# Reading an Antibody Interface: VH and VL against a GNAT Acetyltransferase

## The starting complex

The target is a GNAT family N-acetyltransferase from Hyphomicrobiales; the sequence shown may be one domain of it. Enzymes of this family transfer an acetyl group from acetyl-CoA to an acceptor molecule.

Target sequence: MVVTIRAITLGDAAGYNAVLGAVAREQKYLRMTDAPPIERTRNFVAHNIERRNPHLVAVNQDVVIGWCDICREPDMARHVGSLGMGVMSGFRGRGVGSALMKSALAAAKEEGFKRIELEVYASNTKAIALYERFGFEREGLRRKAVCIQNAWDDVVPMGLLWL

The binder is an antibody Fv, a VH domain paired with a VL domain. Residues are numbered sequentially along each chain.

Starting VH and VL: VH: QVQLVQSGAEVKKPGASVKVSCKASGYTFTVYSIHWVRQAPGQGLEWMGWINPLDGTTNYTQMFQGRVTMTRDTSISTAYMEVSRLRSDDTAVYYCAREWMGPLSSVWGLVWGKGTTVTVSS VL: QSALTQPPSASGSPGQSVTISCTGTSSDVGLGEFVSWYQQHPGKAPKLMIYEVRKRPSGVPDRFSGSKSGNTASLTVSGLQAEDEADYYCSSLDFSGIAVFGGGTKLTVL

Predicted complex (target, then binder):
């Protein structure tokens, strides 16, 4: 299996939207339940490129199979990036998430971020373990903060500091 | 600094049309959707829809489908909203607002123009 | 499109705290972190006070705070001042860019 990690381009918007939708429809990992309309995804890609927000894709045989983006927070928090990521289910457990994370964090450090943060559902123990391996620390618990398929879950905020 | 400058107040008769403009500055116009929201006197905020300035794609609330047209001119960074077949209950302040985009195409909030008062009276 | 439910009015004396509720469904308030709050003074455009449930944009005093529990979001205004007298609207915007607003709450400072 050959997987390439690279910066997203506008030409990747359709492939990115497809993997985003596939992960969203699992209703296990993302706040959304389906991909947004493609034109909104295209705007998000353009926004990240223009703002120099790290936005990486994982590609296998010309197919986008995963992403990781780090979006700069505004104003007094502009040293902070919010991280989102996902990997298509058929490609999980093969180091793709780690490769995406490594490349995204390196790009964020290059862009002068001092803190990377994310939120993860408490039930997603595999993602939490991945984030902890990269040095993210849990910063709290928001009890019953989401309802997924009629079941409550908690939200775990996590942060990584580069003082 | 994002600015949205709207056209001036309008007085119209029932059955007429009104076209409100919204000139954007301080950002790349084509990257963010423009929303239109109206507020009748003494009433709450009522979302009308959005336009994507890049390709002109629109999304209208069902109540305005068939009566509203949203357009833009990217050469002058200006969005337009037109309501046809005006009725007295279309009297309202009409706001344009730009999306303030967050992760995963989420919207942190809207940055609002100052509004355009449209009065429909016989 | 469904509306978000807010009380039509709220009041408090200077220096007190007031909490305004915003109740929706699991699909708008419960599942997401997309709740925003706007302050609107008479004759003025709405001003964003809170985004992502609890975050304040630059220039918003820290006496404004947001929270969420289940399908209900809350705006708390502590240390009430006369200038806080205004209409307050909650909003939920989904990933399609569709916005839903609450009916608004008129906050009176006694």
């Amino acid at each position: 299996m050959v997987v390439t990690i690279r910066a997203i381009t506008l030409g990747d918007a359709a492939g990115y939207n497809a993997v985003l939708g596939a992960v969203a429809r699992e209703q296990k990992y993302l706040r959304m339940t389906d991909a947004p309309p493609i034109e909104r995804t295209r705007n998000f890609v353009a926004h990240n490129i223009e703002r120099r927000n790290p936005h990486l894709v994982a590609v296998n045989q010309d197919v986008v199979i995963g992403w990781c983006d780090i979006c700069r927070e505004p104003d007094m928090a502009r040293h902070v990036g919010s991280l989102g990521m996902g990997v298509m289910s058929g490609f999980r457990g093969r180091g793709v998430g780690s490769a995406l994370m490594k490349s995204a964090l390196a790009a964020a450090k290059e862009e002068g971020f001092k803190r990377i943060e994310l939120e993860v559902y408490a039930s997603n123990t595999k993602a939490i373990a991945l984030y902890e391996r990269f040095g993210f620390e849990r910063e709290g618990l928001r009890r019953k903060a989401v309802c997924i398929q009629n079941a409550w879950d908690d939200v775990v905020p996590m942060g990584l500091l580069w003082l | 600094q994002v600015q949205l400058v709207q056209s001036g107040a309008e007085v119209k008769k029932p059955g007429a049309s009104v076209k409100v403009s919204c000139k954007a500055s301080g950002y790349t116009f084509t990257v963010y959707s423009i929303h239109w929201v109206r507020q009748a006197p003494g009433q709450g905020l009522e979302w009308m829809g959005w336009i994507n300035p890049l390709d002109g794609t629109t999304n209208y609330t069902q109540m305005f489908q068939g009566r509203v047209t949203m357009t833009r001119d990217t050469s002058i960074s200006t969005a337009y909203m037109e309501v046809s077949r005006l009725r007295s209950d279309d009297t309202a302040v009409y706001y344009c607002a730009r999306e303030w985009m967050g992760p995963l195409s989420s919207v942190w909030g809207l940055v609002w123009g100052k509004g355009t008062t449209v009065t429909v009276s016989s | 499109q469904s509306a978000l439910t807010q009380p039509p009015s709220a009041s408090g004396s200077p220096g007190q705290s007031v909490t305004i509720s915003c109740t929706g469904t699991s699909s708008d308030v419960g599942l997401g972190e997309f709740v925003s709050w706007y302050q609107q003074h008479p004759g003025k455009a709405p001003k964003l006070m809170i985004y992502e449930v609890r975050k304040r944009p630059s220039g918003v005093p820290d006496r404004f705070s947001g929270s969420k529990s289940g399908n209900t979001a809350s705006l708390t205004v502590s240390g009430l001042q006369a200038e806080d007298e205004a209409d307050y609207y909650c909003s939920s915007l989904d990933f399609s860019g569709i916005a839903v607003f609450g009916g608004g709450t008129k906050l009176t400072v006694l």

Everything here is in silico: the structures are modelled, and the outcomes are a model's judgement of each interface, not laboratory measurements. Whether any of these antibodies really binds is unknown.

In the starting model, VH covers a helical stretch of the target. Tyr32 in CDR-H1 hydrogen-bonds to and packs against target His47, while Asn52 in CDR-H2 hydrogen-bonds to target Asn43 and to the backbone of target Glu39. In CDR-H3, Glu99 forms a salt bridge with target Arg40, Met101 packs against target Asn43, Phe44 and His47, and Trp100 and Trp108 both lie against target Pro74. VL holds the other side: Lys55 forms a salt bridge with target Glu73, and Phe95 packs against target Arg31 and Met32.

Each variant below is compared with the parent sequence, meaning the best design so far. Try to guess each outcome from the substitution before reading on.

## The middle of CDR-H3

The first variant combines VH Met101 to Ile, in CDR-H3, with VL Glu33 to Ser, in CDR-L1. The pair appears to impair predicted binding to the target severely. Met101 packs against target Asn43, Phe44 and His47, whereas Glu33 only grazes target Arg31. The model places neither new side chain with confidence, so the contacts cannot divide the blame. One possible reason is that the shorter, branched Ile fills the helix-facing site less well. The parent sequence stays as it is.

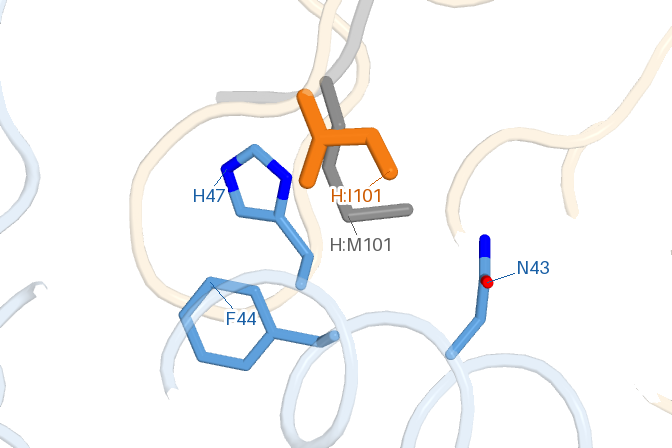
Close-up of VH Met101 to Ile, with the old side chain in gray, the new one in orange, and target residues Asn43, Phe44 and His47 in blue. Dashes in these pictures mark polar contacts in a single prediction; a bond that most other predictions lack is treated as absent in the text.

The next variant changes two CDR-H3 residues, VH Ser105 to Leu and VH Trp108 to Arg. Our calculations indicate that this pair favors complex formation with the target. Ser105 offers only a backbone hydrogen bond to target Arg40; Leu105 instead packs against target Leu20, Met32, Thr41 and Phe44. Trp108 gives up its packing on target Pro74, and Arg108 forms a salt bridge with target Glu73. The likely reasons are a greasy side chain in a largely greasy pocket and a positive charge opposite a negative one, though the pair does not show each one's share. Both substitutions join the parent sequence.

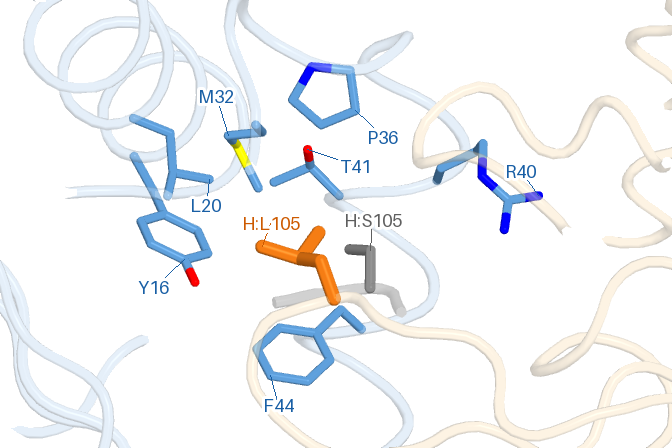
Close-up of VH Ser105 to Leu, with target residues Leu20, Met32, Arg40, Thr41 and Phe44 among those drawn.

VH Leu105 to Ser now tests that position alone, with Arg108 kept. Predicted affinity for the target after Leu105 to Ser: sharply reduced. Of Leu105's four packing partners, Ser105 keeps only target Phe44. Neighboring Pro103 and Leu104 also lose their packing on target Ser82 and Gly84. The inference is that a small, polar side chain leaves this pocket poorly filled. Leu105 stays.

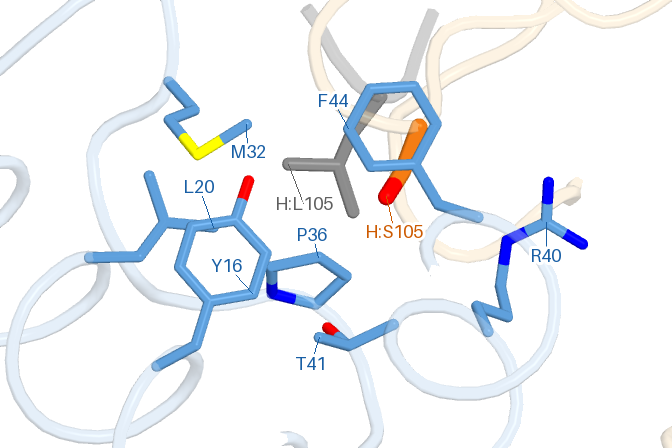
Close-up of VH Leu105 to Ser, with target residues Leu20, Met32, Thr41 and Phe44 among those drawn.

Another variant joins VH Leu105 to Met with VL Phe34 to Gly, in CDR-L1. Binder with Leu105 to Met and Phe34 to Gly — by prediction, a much weaker hit than the parent sequence. Met105 still packs against target Leu20, Thr41 and Phe44, exchanging target Met32 for Pro36. Phe34 packs against target Arg31, and Gly34, with no side chain to offer, makes no lasting contact. VH Met101 also loses its packing on target Asn43. Neither substitution is kept, and the pair alone cannot say which one matters more.

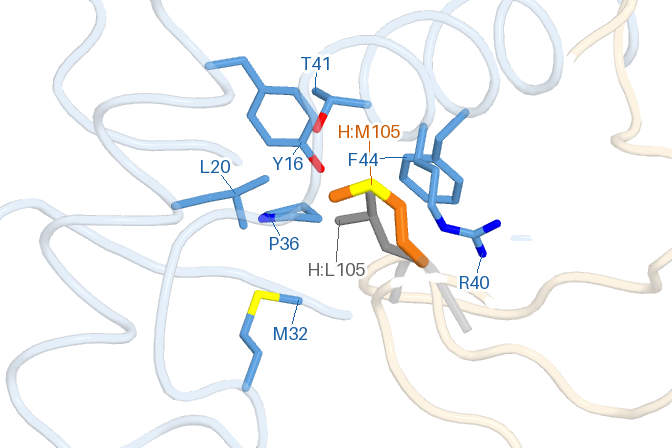
Close-up of VH Leu105 to Met, from the variant that also carries VL Phe34 to Gly, with target residues Leu20, Met32, Pro36, Thr41 and Phe44 among those drawn.

VH Leu105 to Met is then tried by itself. Should Leu105 to Met be adopted, the target is predicted to be held about equally tightly. Met105 makes the same contacts as in the pair, packing against target Leu20, Pro36, Thr41 and Phe44. Both side chains are sizeable and hydrophobic, which probably explains the tie. The comparison also points to VL Phe34 to Gly as the main source of the pair's large loss. The parent sequence keeps Leu105.

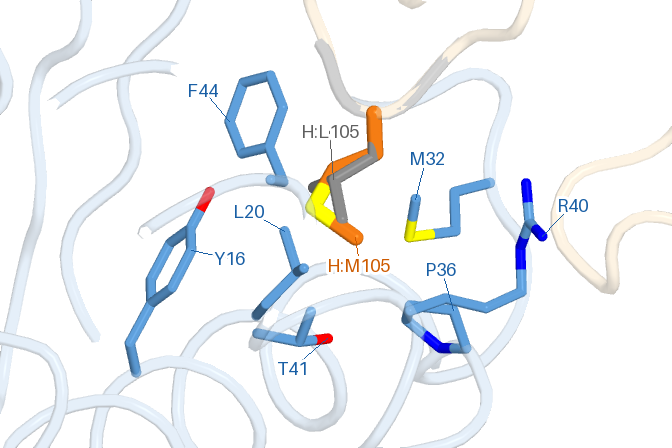
Close-up of VH Leu105 to Met as a single substitution, with target residues Leu20, Met32, Pro36, Thr41 and Phe44 among those drawn.

## CDR-L3 and the edges of the VH site

This variant pairs VH Met101 to Ile with VL Phe95 to Tyr, in CDR-L3. Together they appear to impair predicted binding to the target. Met101 packs against target Asn43, Phe44 and His47, but Ile101 reaches only Phe44. Tyr95 keeps the packing on target Met32 and the backbone hydrogen bond to target Arg40, but loses the packing on target Arg31. The smaller reach of Ile101 is a plausible cause, though the two effects are not separated. Neither is kept.

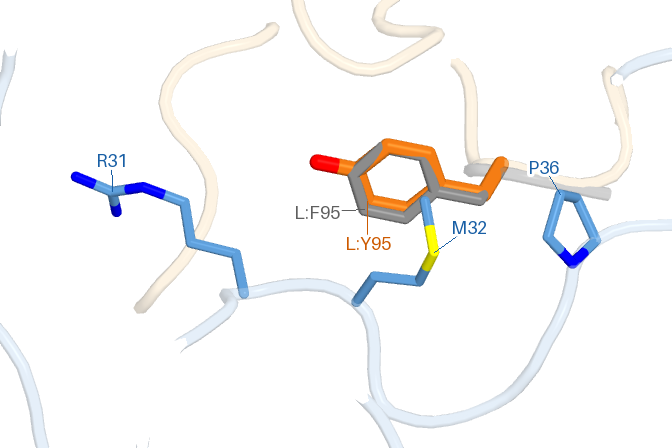
Close-up of VL Phe95 to Tyr, with target residues Arg31, Met32 and Pro36 drawn.

Next come VH Arg108 to Lys and VL Leu31 to His, the latter in CDR-L1. Our calculations indicate that this pair strongly disfavors complex formation with the target. Lys108 keeps the salt bridge with target Glu73, as its matching charge allows. Leu31 lies lightly against target Arg31, Val146, Cys147 and Ile148; His31 only brushes target Arg31 and Thr33. The contacts do not account for so large a drop, especially as VH Leu104 gains some of its own. Both substitutions are dropped.

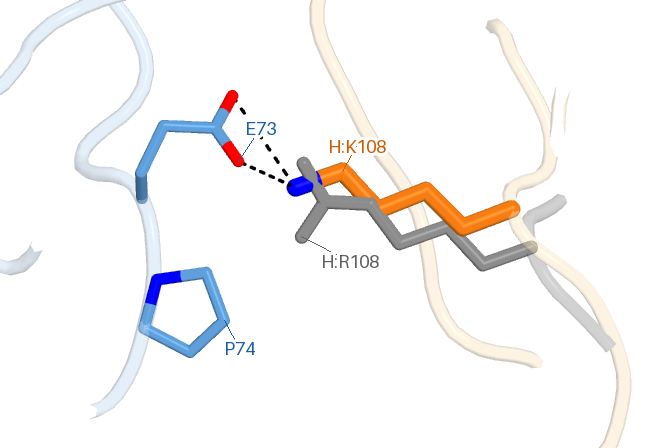
Close-up of VH Arg108 to Lys, with target residues Glu73 and Pro74 drawn.

VL Phe95 to Ile is a single substitution in CDR-L3. Predicted affinity for the target after Phe95 to Ile: reduced. Ile95 keeps the backbone hydrogen bond to target Arg40 and the packing on target Met32, and adds target Pro36. What it loses is the packing on target Arg31. Perhaps a flat aromatic ring suits that cationic side chain better than a branched aliphatic one. Phe95 stays.

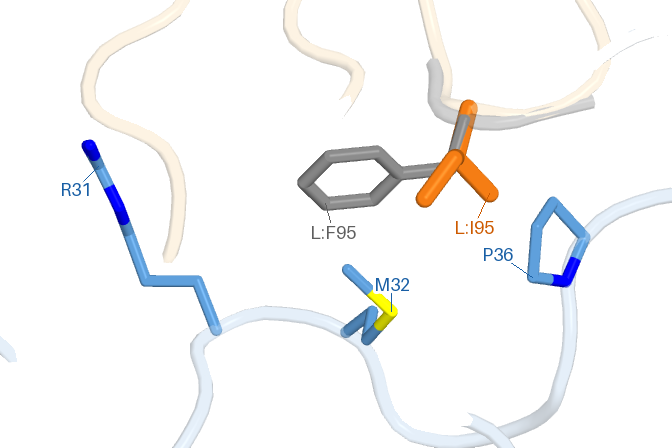
Close-up of VL Phe95 to Ile, with target residues Arg31, Met32 and Pro36 drawn.

VH Tyr32 to Asn, in CDR-H1, is combined with VH Arg108 to Val, in CDR-H3. Binder with Tyr32 to Asn and Arg108 to Val — by prediction, a much weaker hit than the parent sequence. Tyr32 both hydrogen-bonds to and packs against target His47, and Arg108 forms the salt bridge with target Glu73. Neither replacement settles into a confident position. Val has no charge to offer Glu73, a likely part of the loss, but the share of each substitution stays open. The parent sequence is unchanged.

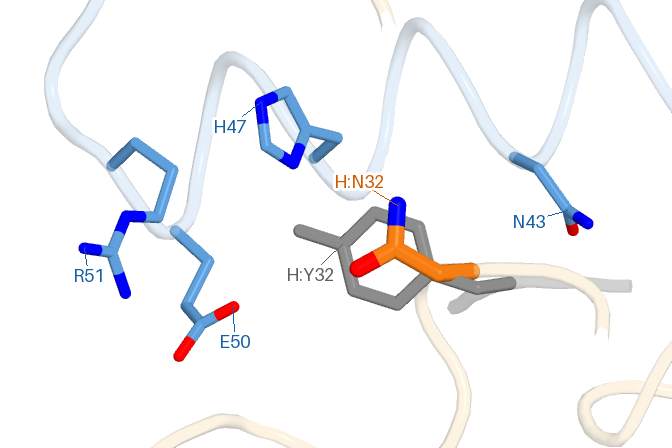
Close-up of VH Tyr32 to Asn, with target residues Asn43, His47, Glu50 and Arg51 drawn.

VH Tyr32 to Leu and VL Phe95 to Leu form the next pair. Should Tyr32 to Leu and Phe95 to Leu be adopted, the target is predicted to be held far more weakly. Leu32 still packs against target His47 but loses the hydrogen bond, since its side chain is purely hydrocarbon. Leu95 keeps target Met32 but gives up both the packing on target Arg31 and the backbone hydrogen bond to target Arg40. VH Thr57 and Met101 also lose contacts. No single culprit can be named, and neither substitution is kept.

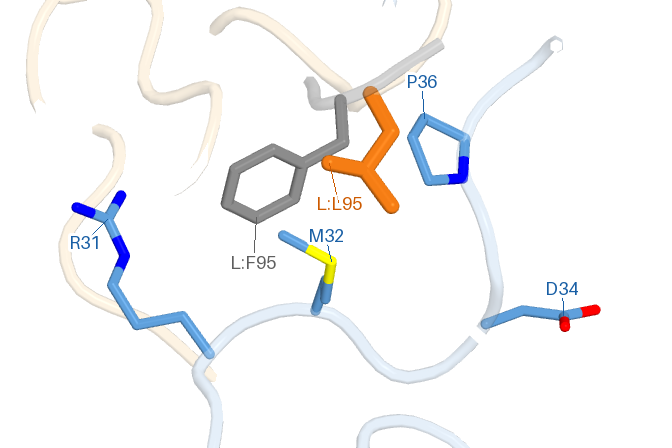
Close-up of VL Phe95 to Leu, with target residues Arg31, Met32, Asp34 and Pro36 drawn.

## The CDR-H3 tip and CDR-H1

VH Leu104 to His is a single substitution at the tip of CDR-H3. It appears to improve predicted binding to the target. Leu104 packs only against target Gly84. His104 hydrogen-bonds to target Asp69 and Ser82, and to the backbone of Ser82, while also packing against Ser82, Leu83 and Gly84. The likely reason is that a polar ring can satisfy polar partners that Leu cannot. Nearby, Leu105 gains packing on target Pro36, and Arg108 on target Pro74. His104 joins the parent sequence.

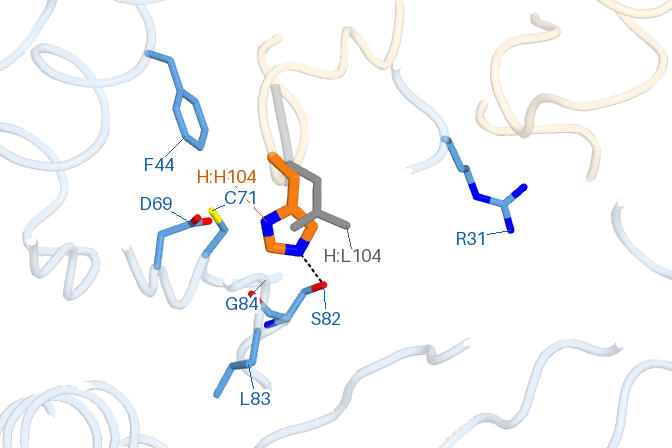
Close-up of VH Leu104 to His, with target residues Asp69, Ser82, Leu83 and Gly84 among those drawn.

VH Val31 to Ile, in CDR-H1, is paired with VL Phe95 to Tyr. Our calculations indicate that this pair is roughly neutral toward complex formation with the target. Ile31 keeps Val31's packing on target Ala46 and His47 and extends it to Glu50. Tyr95 again keeps target Met32 and the backbone hydrogen bond to target Arg40 without packing on target Arg31. Both replacements preserve the general character of the originals, which fits the small net effect, although opposing effects could cancel. The parent sequence stays as it is.

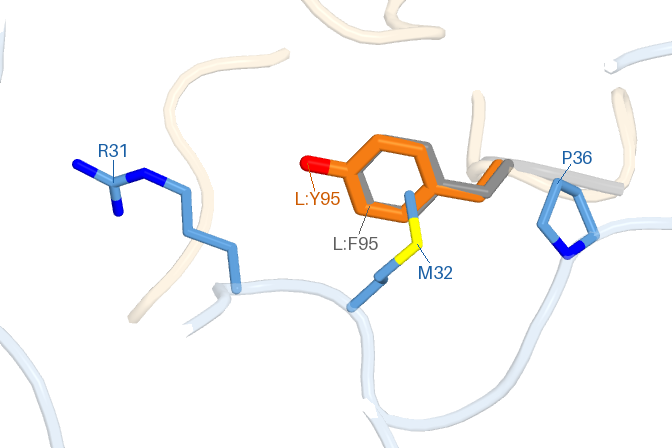
Close-up of VL Phe95 to Tyr, from the variant that also carries VH Val31 to Ile, with target residues Arg31, Met32 and Pro36 drawn.

## The VL rim and the CDR-H1 floor

VL Tyr51 to Leu alters a framework residue at the edge of the interface. Predicted affinity for the target after Tyr51 to Leu: reduced. Tyr51 makes only slight contact with target Pro74, and Leu51 makes no steady contact at all. That loss points the right way but looks too small to be the full explanation. Tyr51 stays.

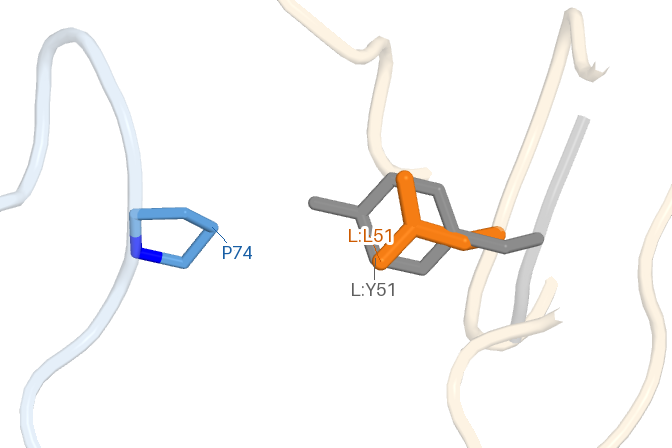
Close-up of VL Tyr51 to Leu, with target residue Pro74 drawn.

VH Ser33 to Tyr, in CDR-H1, is joined by VH Gly102 to Val, in CDR-H3. Binder with Ser33 to Tyr and Gly102 to Val — by prediction, a much weaker hit than the parent sequence. Ser33 hydrogen-bonds to target Asn43; Tyr33 packs against target Arg40 and Asn43 instead. Residue 102 only skims target Phe44 either way. Meanwhile Asn52 loses its hydrogen bond to the backbone of target Glu39, and Asp55 its salt bridge with target Arg42. The bulk of Tyr33 may disturb these neighbors, but Val102 cannot be excluded. Both are dropped.

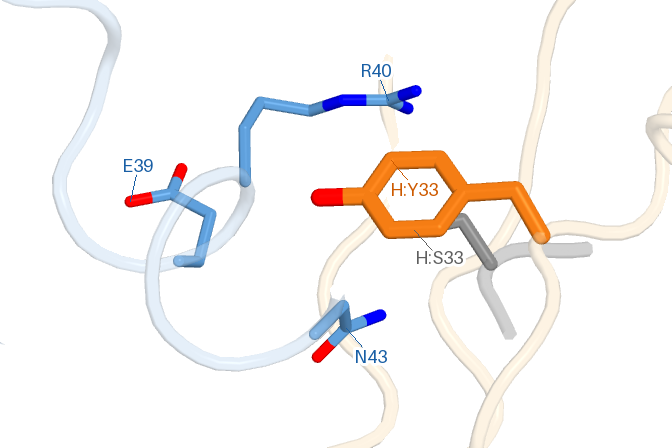
Close-up of VH Ser33 to Tyr, with target residues Glu39, Arg40 and Asn43 drawn.

On the light chain, VL Lys55 to Tyr, in CDR-L2, is combined with VL Phe95 to Gln. Should Lys55 to Tyr and Phe95 to Gln be adopted, the target is predicted to be held far more weakly. Lys55 forms a salt bridge with target Glu73, while the uncharged Tyr55 finds no steady partner. Gln95 loses the packing on target Arg31 and Met32 and the backbone hydrogen bond to target Arg40, leaving faint contact with Pro37 and Arg40. Losing a charge pair and an aromatic contact together plausibly explains the size of the drop, without ranking the two. The parent sequence keeps Lys55 and Phe95.

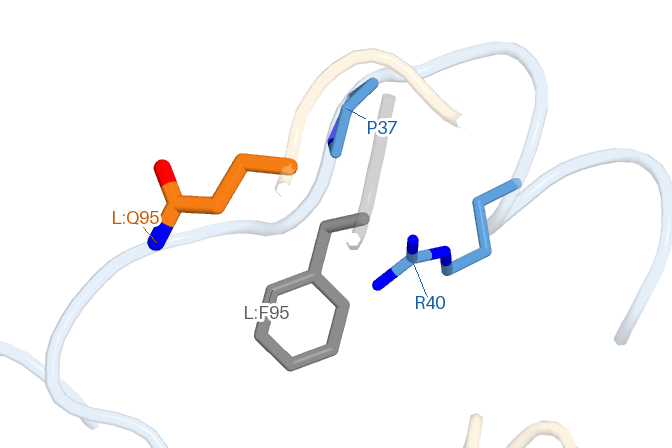
Close-up of VL Phe95 to Gln, with the old binder laid onto the new pose and target residues Pro37 and Arg40 drawn.

VL Glu33 to Trp returns to CDR-L1 as a single substitution. It appears to have almost no effect on predicted binding to the target. Glu33 and Trp33 both touch target Arg31 only lightly, and neighboring Phe34 gains packing on that same residue. With so little contact on either side of the change, a near tie is unsurprising. Glu33 is retained.

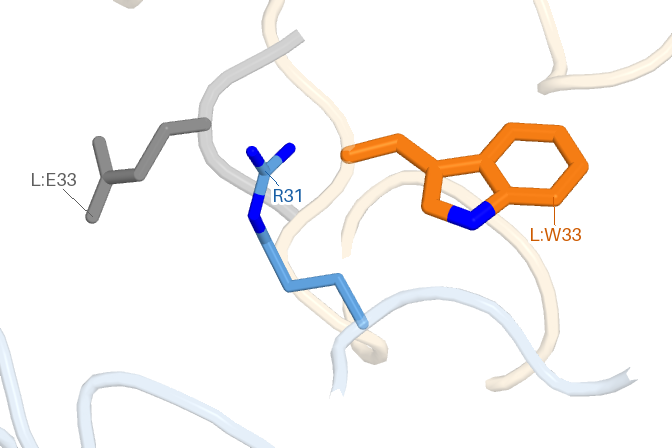
Close-up of VL Glu33 to Trp, with the old binder laid onto the new pose and target residue Arg31 drawn.

## The whole interface

The best design overall carries three substitutions, all in CDR-H3: Ser105 to Leu, Trp108 to Arg and Leu104 to His. It is predicted to be a far stronger binder than the starting design, and its modelled interface is confident.

Best VH and VL: VH: QVQLVQSGAEVKKPGASVKVSCKASGYTFTVYSIHWVRQAPGQGLEWMGWINPLDGTTNYTQMFQGRVTMTRDTSISTAYMEVSRLRSDDTAVYYCAREWMGPHLSVRGLVWGKGTTVTVSS VL: QSALTQPPSASGSPGQSVTISCTGTSSDVGLGEFVSWYQQHPGKAPKLMIYEVRKRPSGVPDRFSGSKSGNTASLTVSGLQAEDEADYYCSSLDFSGIAVFGGGTKLTVL

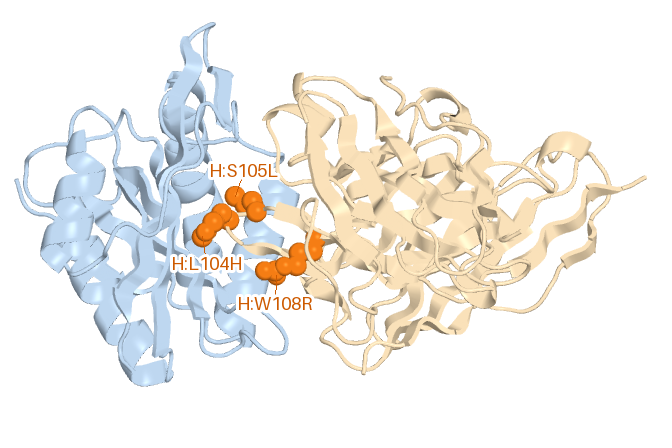
The whole final complex, with the target in pale blue, the binder in pale orange, and the side chains that differ from the start as orange spheres.

## What this target wants from a binder

The predictions favor a CDR-H3 that matches three different surfaces. Position 105 faces a pocket lined by target Leu20, Met32, Pro36, Thr41 and Phe44, and wants a sizeable hydrophobic side chain: Leu and Met score alike, while Ser costs a great deal. Position 104 faces target Asp69 and Ser82 and favors His, which combines hydrogen bonding with packing. Position 108 sits by target Glu73, where a positive charge makes sense; Arg arrives in a favorable pair, but no variant tests it alone.

On the rest of VH, the safest course is to keep Met101, Tyr32 and Ser33, which meet the helix around target Asn43 and His47. Every change there comes in a losing pair, so the evidence is suggestive only. Position 31 seems to accept either Val or Ile.

On VL, position 95 favors an aromatic side chain beside target Arg31 and Met32. Ile is worse on its own, Leu and Gln appear only in poor pairs, and Tyr appears in one neutral pair and one poorer one. Phe34 should not be reduced to Gly, and Tyr51 is better kept. Lys55 offers a sensible charge match to target Glu73, though its loss is tested only alongside another change. Position 33 is more forgiving, at least toward Trp.

What to avoid, then, is a small polar residue in the greasy pocket, the loss of positive charge near Glu73, and the loss of aromatic rings near Arg31. The contacts are a guide, not a guarantee: some large predicted losses occur even where the key contacts survive.